The target was an XRE family transcriptional regulator.

Target sequence: MKTAIDERILSLPRYLKKNGKIKRIQEFYDEVGISKQRFNKIKKQDISDINAHFTVEQIHKIGKAYDIDFNWIFGRADAEIKTKSKQ

Starting nanobody, numbered sequentially along the chain: QVQLQESGGGSVQAGGSLTLSCAASGYGYILVVMGWFRQAPGKENEGVAAIFTLIGKTTYADSVKGRFTISRDNAKDTVYLRMNSLKPEDTAIYYCASLSSDTETGAFGVYWGQGTQVTVSS

Predicted starting complex, target first:
Amino acid sequence: MKTAIDERILSLPRYLKKNGKIKRIQEFYDEVGISKQRFNKIKKQDISDINAHFTVEQIHKIGKAYDIDFNWIFGRADAEIKTKSKQ
Amino acid sequence: QVQLQESGGGSVQAGGSLTLSCAASGYGYILVVMGWFRQAPGKENEGVAAIFTLIGKTTYADSVKGRFTISRDNAKDTVYLRMNSLKPEDTAIYYCASLSSDTETGAFGVYWGQGTQVTVSS
């Protein structure tokens, strides 16, 4: 099932293009090391009853290449994902 | 499932130093990014520092650059926040957070600690 984190990363290529960081979406795929087919598989995982997610290596390549705001990574939607604090 | 435990908070006078620790525990996870957030009374949660665990890249909020350092013990699932030249404005509850990958499904989740209080008196 697609998570809020999946959705934020899936929105990243369009965001980067809109802000002039890349000129074509293919640049994101190449830089991150993900195929268009795999990217779409992650995007459509709720429809196709599959469990597909970005890899740890891909997340780190995103961080290395694109000065991503770490607040965005953890975001307001992530704050809604409750973690139990030990008392 | 990842559980995070902060330690090292306390009271200190302006100009002083503190080091916070965050230990991750549990099964079936890979730590991808770990970071520190803080929340002062009446203010929004603010990102302070983060580290990409496997590549070692760090990021900092502008308000703490040059004063705070995030680091990771490569042998442990522990990150540290060394805070120097502390100011009254740094007073907040500091929360550890992790972006972690489930080793079985590959799904990412965000996990938060319970927070540790840092108080800086003038």
């Amino acid at each position: 099932m697609k998570t809020a984190i999946d959705e934020r990363i899936l929105s990243l290529p369009r965001y980067l293009k809109k802000n002039g960081k890349i000129k074509r979406i293919q640049e994101f795929y190449d830089e991150v090391g993900i195929s268009k087919q795999r990217f779409n598989k992650i995007k459509k995982q709720d429809i196709s009853d599959i469990n597909a997610h970005f890899t740890v290596e891909q997340i780190h390549k995103i961080g290395k290449a694109y000065d991503i705001d770490f607040n965005w990574i953890f975001g307001r939607a992530d704050a809604e994902i409750k973690t139990k604090s030990k008392q | 499932q990842v559980q995070l435990q902060e330690s090292g908070g306390g009271s200190v006078q302006a100009g002083g130093s503190l080091t916070l620790s965050c230990a991750a525990s549990g099964y079936g996870y890979i730590l991808v990014v770990m970071g520190w957030f803080r929340q002062a009374p009446g203010k929004e949660n603010e990102g302070v520092a983060a580290i990409f665990t496997l590549i070692g890249k760090t990021t900092y909020a502008d308000s703490v650059k040059g004063r705070f350092t995030i680091s990771r013990d490569n042998a442990k699932d522990t990150v540290y926040l060394r805070m120097n030249s502390l100011k009254p404005e740094d007073t907040a509850i500091y929360y550890c957070a992790s972006l972690s990958s489930d080793t079985e499904t590959g799904a990412f989740g965000v996990y938060w600690g319970q927070g540790t209080q840092v108080t800086v008196s003038s």

All structures and effects on binding described here were computed predictions, not measurements.

Round 1 introduced Leu54Asn and Lys57Arg into CDR2 of the starting design, and the pair was predicted to be harmless. Asn54 kept the leucine's contact with target His60 and added a hydrogen bond to it. Arg57 still bonded to the backbone of target Gly63, but exchanged a salt bridge with Asp67 for a bond to the Lys64 backbone. These changes may have offset each other, and neither mutation was kept.

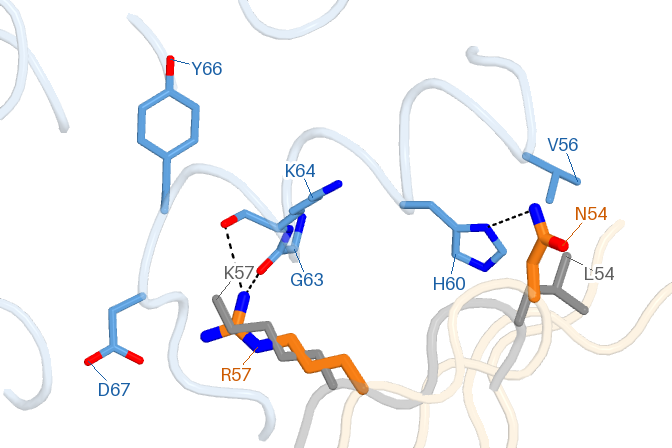
Leu54Asn and Lys57Arg near target His60, Gly63, Lys64 and Asp67, with old side chains in gray, new ones in orange and target residues in blue. The close-ups each come from a single predicted structure, whose polar contacts are dashed; some don't hold up in repeat predictions, and the text doesn't count them.

In round 2, Leu54Lys was predicted to stabilize the complex, and the variant became the current lead. Like leucine, lysine lay against target His60, but its positive tip also formed a salt bridge with target Glu57, a plausible source of the gain. Elsewhere, binder Lys57 gained a hydrogen bond to the backbone of target Tyr66, while binder Val32 lost its backbone bond to His60.

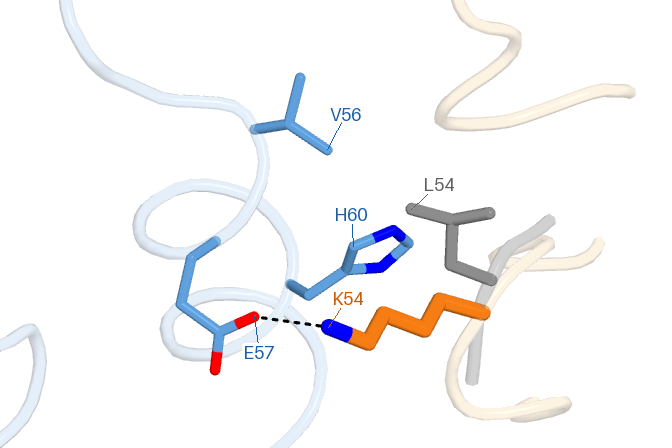
Leu54Lys beside target Val56, Glu57 and His60.

Round 3 tested Ala107Pro in CDR3, which left predicted binding essentially unchanged and was not adopted. Both residues rested on target His53. A new backbone hydrogen bond between binder Glu104 and target Val56 may have been balanced by the loss of the binder's Lys54 salt bridge and of contact between binder Phe108 and target Phe54.

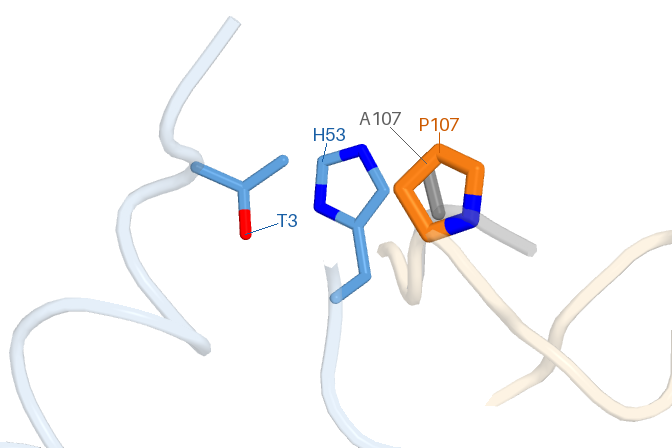
Ala107Pro with target Thr3 and His53.

At the same position, Ala107Asn was predicted to impair binding in round 4. Asparagine preserved the contact with target His53 and added a hydrogen bond, but binder Val110 lost touch with target Ile5. The new bond may not have repaid the lost nonpolar packing and the cost of stripping water from an amide.

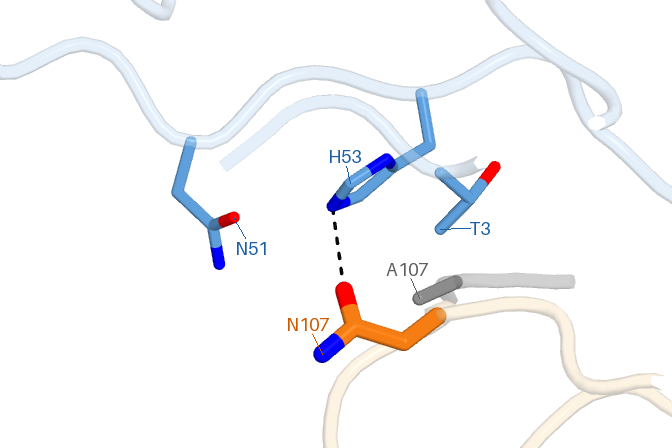
Ala107Asn with target Thr3, Asn51 and His53.

Thr53Leu, in CDR2, was predicted to be neutral in round 5 and was set aside. Threonine only grazed target His60 and leucine made no persistent contact, suggesting that this side chain contributed little to the interface.

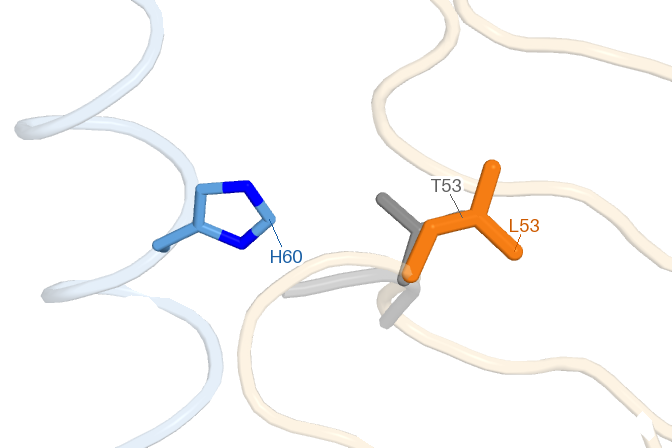
Thr53Leu near target His60.

Round 6 combined Phe52Trp with Ala107Pro, giving a predicted gain, and both were carried forward. In CDR2, Phe52 had contacted target Gly63 and Ile73, whereas the larger indole lay along the target helix at Ile59, His60 and Gly63. Pro107 stayed on target His53, and the backbone bond from binder Glu104 to target Val56 reappeared. Because proline alone had been neutral, tryptophan probably made the difference, perhaps by covering the space that glycine leaves on a helix.

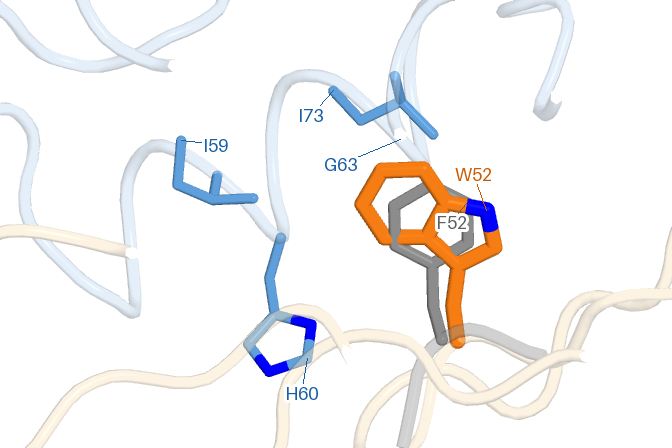
Phe52Trp among target Ile59, His60, Gly63 and Ile73.

In round 7, the CDR3 mutations Ser98Phe and Leu99Pro were predicted to destabilize the complex severely. Ser98 had been at the edge of target Phe74, and Leu99 had packed against target Ile5 and Ile73. The variant could not be placed reliably, so its contacts were unknown. Either proline's backbone constraint or the bulky ring could have distorted the base of the loop.

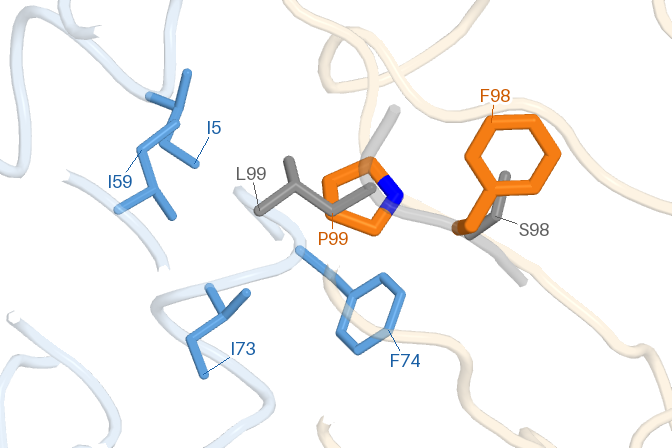
Ser98Phe and Leu99Pro with target Ile5, Ile59, Ile73 and Phe74.

Ile30Leu and Gly106Ile together produced a large predicted loss in round 8. Position 30 in CDR1 remained against target Val56, while position 106 in CDR3 gave up marginal contacts with target His53 and Phe54. These small changes did not explain the result, although the loop may have needed glycine's flexibility.

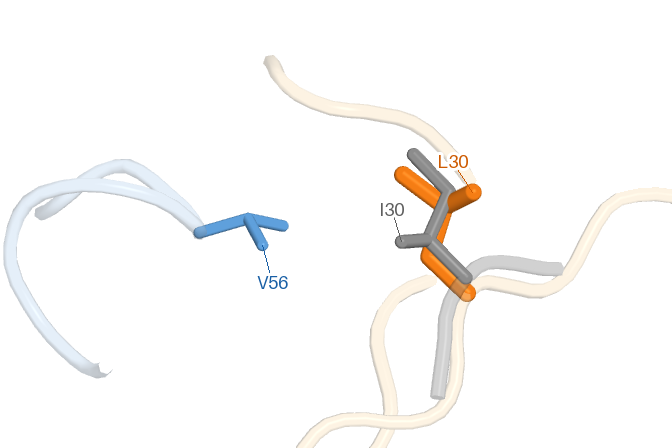
Ile30Leu beside target Val56.

With Val33Leu in round 9, the nanobody was predicted to bind more tightly, and this variant became the current lead. The CDR1 residue met target Phe74 both before and after, and binder Val32 lost contact with target Val56. No new partner accounted for the gain, but the longer nonpolar side chain may have filled the space beside the aromatic ring more completely.

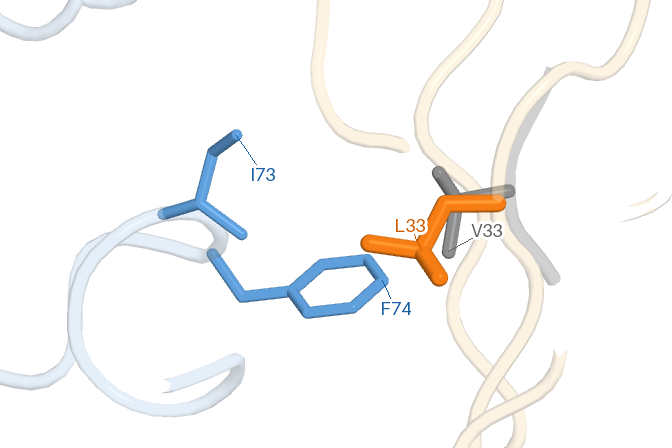
Val33Leu beside target Ile73 and Phe74.

Round 10 tested Leu99Asn, which was predicted to be very harmful. Leucine had spanned target Ile5 and Ile73, whereas asparagine contacted Phe74 instead, and binder Val110 also lost Ile5. A polar amide was probably ill suited to this hydrophobic patch, even though binder Leu33 and Trp52 now reached Ile73.

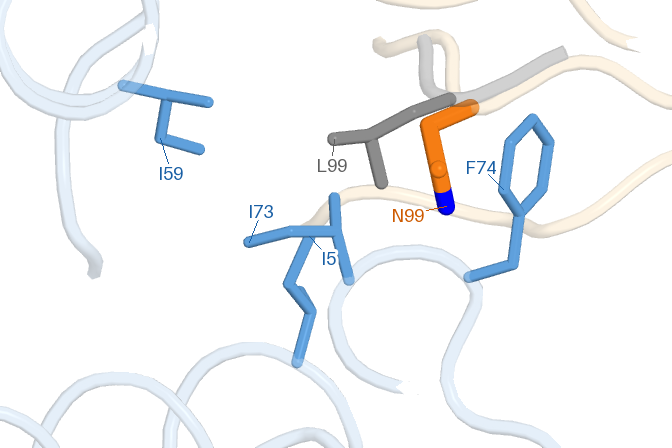
Leu99Asn among target Ile5, Ile59, Ile73 and Phe74.

In round 11, Leu33Gly with Gly109Tyr was predicted to impair binding greatly. Without a side chain, position 33 scarcely reached target Phe74. Tyr109 lay against target Thr3, where glycine had only brushed Ile5. A cavity beside Phe74 would be consistent with the loss, but the mutations were not tested separately.

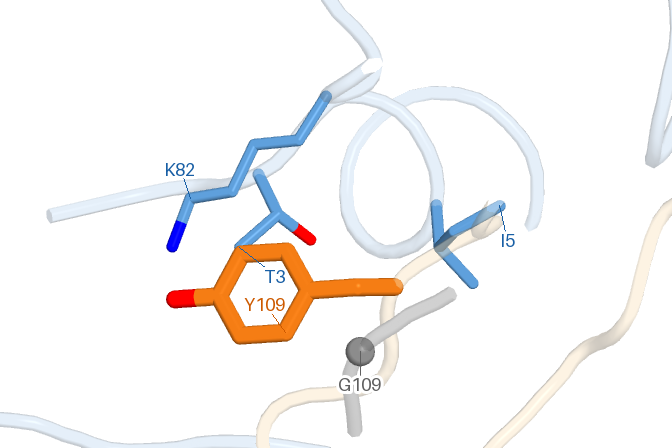
Gly109Tyr with target Thr3, Ile5 and Lys82.

Leu33Gln alone, in round 12, brought a large predicted loss. Glutamine still contacted target Phe74, as leucine had. Since the two side chains are of broadly similar size, the likely cost was burying a polar group against a nonpolar ring without a good hydrogen-bonding partner.

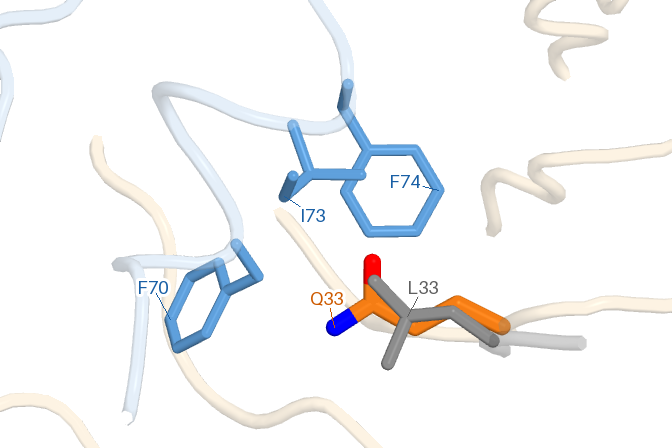
Leu33Gln with target Phe70, Ile73 and Phe74.

Round 13 paired Gly106Tyr with Pro107His, and the variant was predicted to bind more weakly. Tyr106 engaged target His53 and Phe54 no more than glycine had. His107 kept proline's contacts with target Thr3 and His53 and hydrogen-bonded to the latter. However, the backbone bond between binder Glu104 and target Val56 disappeared, suggesting that the glycine and proline had supported a favorable loop shape.

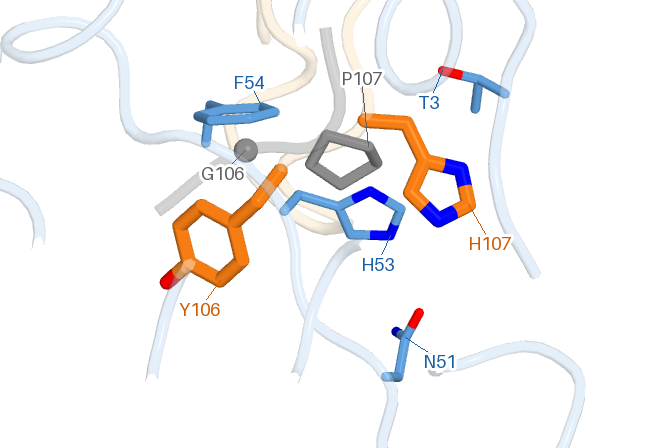
Gly106Tyr and Pro107His near target Thr3, Asn51, His53 and Phe54.

Trp52Phe and Thr103Ile, in round 14, were predicted to destabilize the complex strongly. The smaller ring kept target Gly63 but touched His60 in place of Ile59, while position 103 stayed at the fringe of target Val56. The result agreed with a preference for tryptophan at position 52, though Ile103 may have contributed.

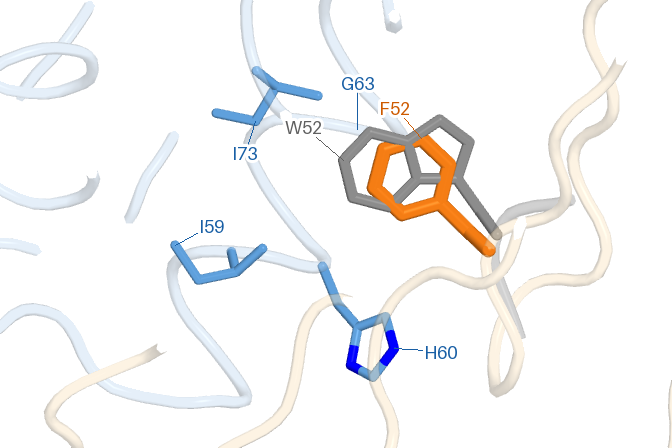
Trp52Phe among target Ile59, His60, Gly63 and Ile73.

Round 15 introduced Trp52Ser and Lys57Asn, a combination predicted to be severely harmful. In the current lead, Trp52 covered target Ile59 and Gly63, and Lys57 bonded to the target backbone at Gly63 and Tyr66. No dependable binding geometry emerged for the variant, possibly because shortening both side chains removed much of the hold of CDR2 on the helix.

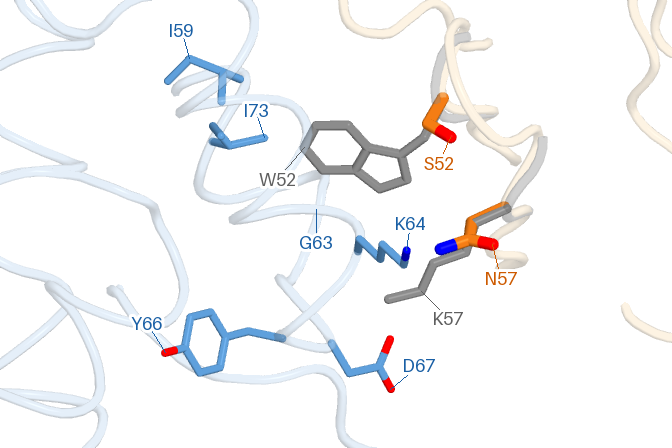
Trp52Ser and Lys57Asn, overlaid on the earlier design's pose, with target Ile59, Gly63 and Tyr66.

In round 16, Thr59Ser was predicted to be harmless but was not retained. Both side chains contacted target Phe70, so the threonine methyl group appeared dispensable at this CDR2 position.

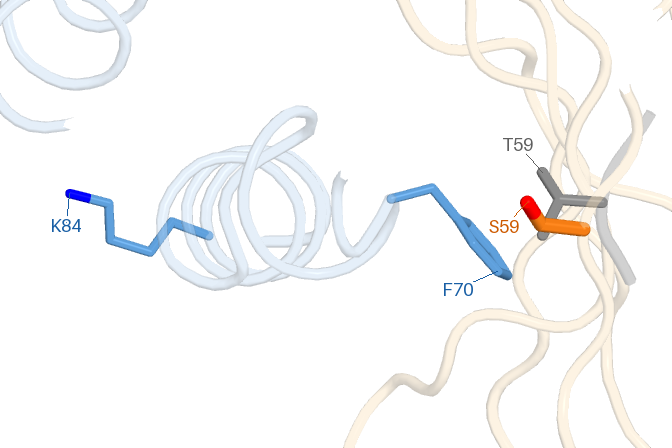
Thr59Ser with target Phe70 and Lys84.

Round 17 combined Leu33Val with Gly106Lys, and much weaker binding was predicted. Val33 still met target Phe74, Lys106 only skimmed target His53, and binder Phe37 lost its contact with target Phe70. Reversing the helpful mutation of round 9 probably explained part of the loss, and replacing the loop glycine may have added to it.

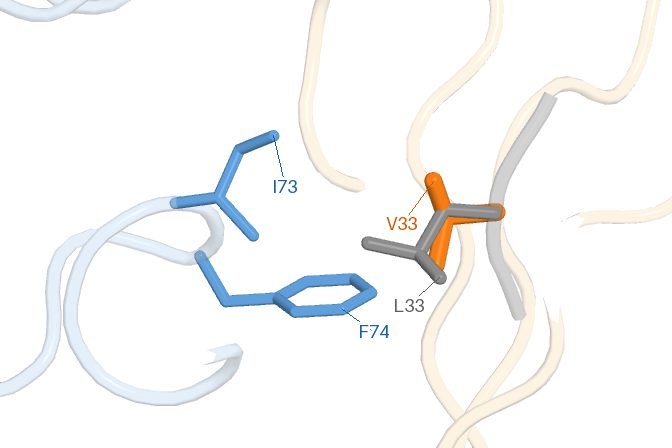
Leu33Val beside target Ile73 and Phe74.

Thr105Ser made no appreciable difference to predicted binding in round 18, and the current lead stood. Either residue lay only loosely near target His53, Phe54 and Thr55, so removing a methyl group presumably cost little.

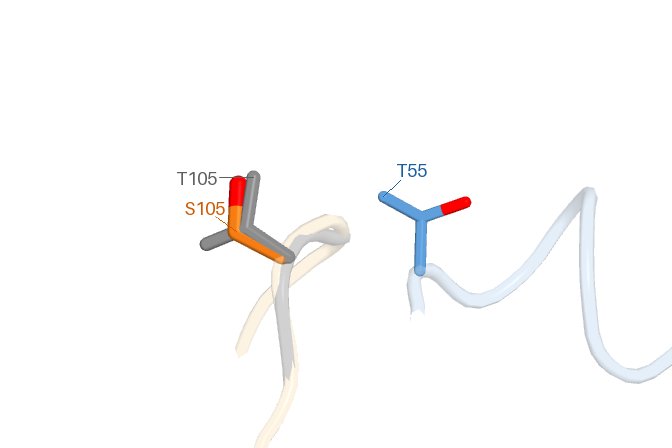
Thr105Ser near target Thr55.

In round 19, Ala50Ile with Leu99Val was predicted to impair binding. Ile50 kept target Phe70 and added Phe74, while Val99 kept target Ile5 but exchanged Ile73 for Phe74. In the binder framework, Phe37 lost target Asn71 and Arg76, and Asn45 lost its backbone bond to Arg76. Redistributing hydrophobic bulk may have shifted how the framework sat on the target.

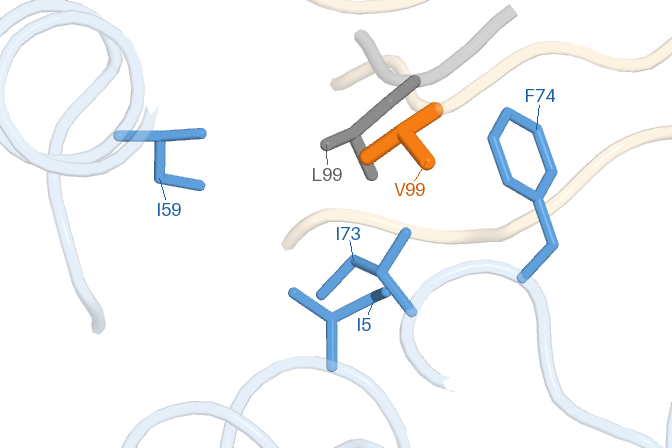
Leu99Val among target Ile5, Ile59, Ile73 and Phe74.

The best design overall came from round 9. It carried Val33Leu, Phe52Trp, Leu54Lys and Ala107Pro, and was predicted to bind much more tightly than the starting nanobody, with a confidently modelled interface.

Final sequence: QVQLQESGGGSVQAGGSLTLSCAASGYGYILVLMGWFRQAPGKENEGVAAIWTKIGKTTYADSVKGRFTISRDNAKDTVYLRMNSLKPEDTAIYYCASLSSDTETGPFGVYWGQGTQVTVSS

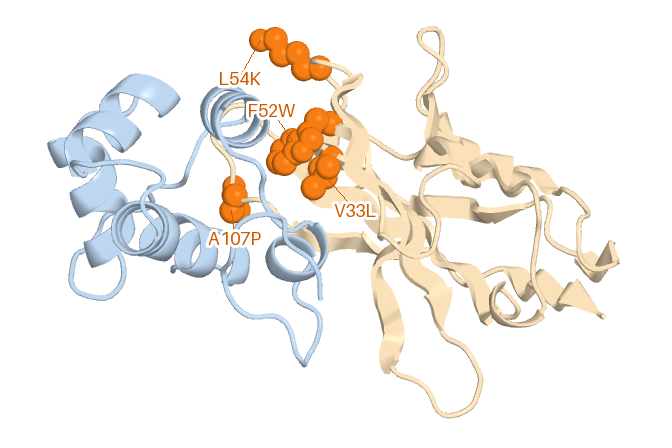
The final complex, with the target in pale blue, the binder in pale orange and side chains that differ from the start as orange spheres.

The predictions favored a binder that covered target Ile5, Phe70, Ile73 and Phe74 with well-fitted nonpolar side chains, notably leucines at binder positions 33 and 99, alongside Phe37, Ala50, Phe108 and Val110. Against the target helix bearing Ile59, His60 and Gly63, they favored tryptophan at binder position 52 and lysine at 54, although the salt bridge first seen for that lysine was absent from the final model. Binder Lys57 supplied hydrogen bonds to the target backbone, and alanine or proline suited position 107. The mutations tried at binder positions 53, 59 and 105 were tolerated without benefit.

The predictions disfavored polar residues at binder positions 33 and 99. Every variant that shrank Trp52 or replaced Gly106 also fared worse, though each carried a second mutation. Added hydrogen bonds to target His53 or His60 brought no predicted gain, suggesting that hydrophobic fit and loop shape mattered more on this surface.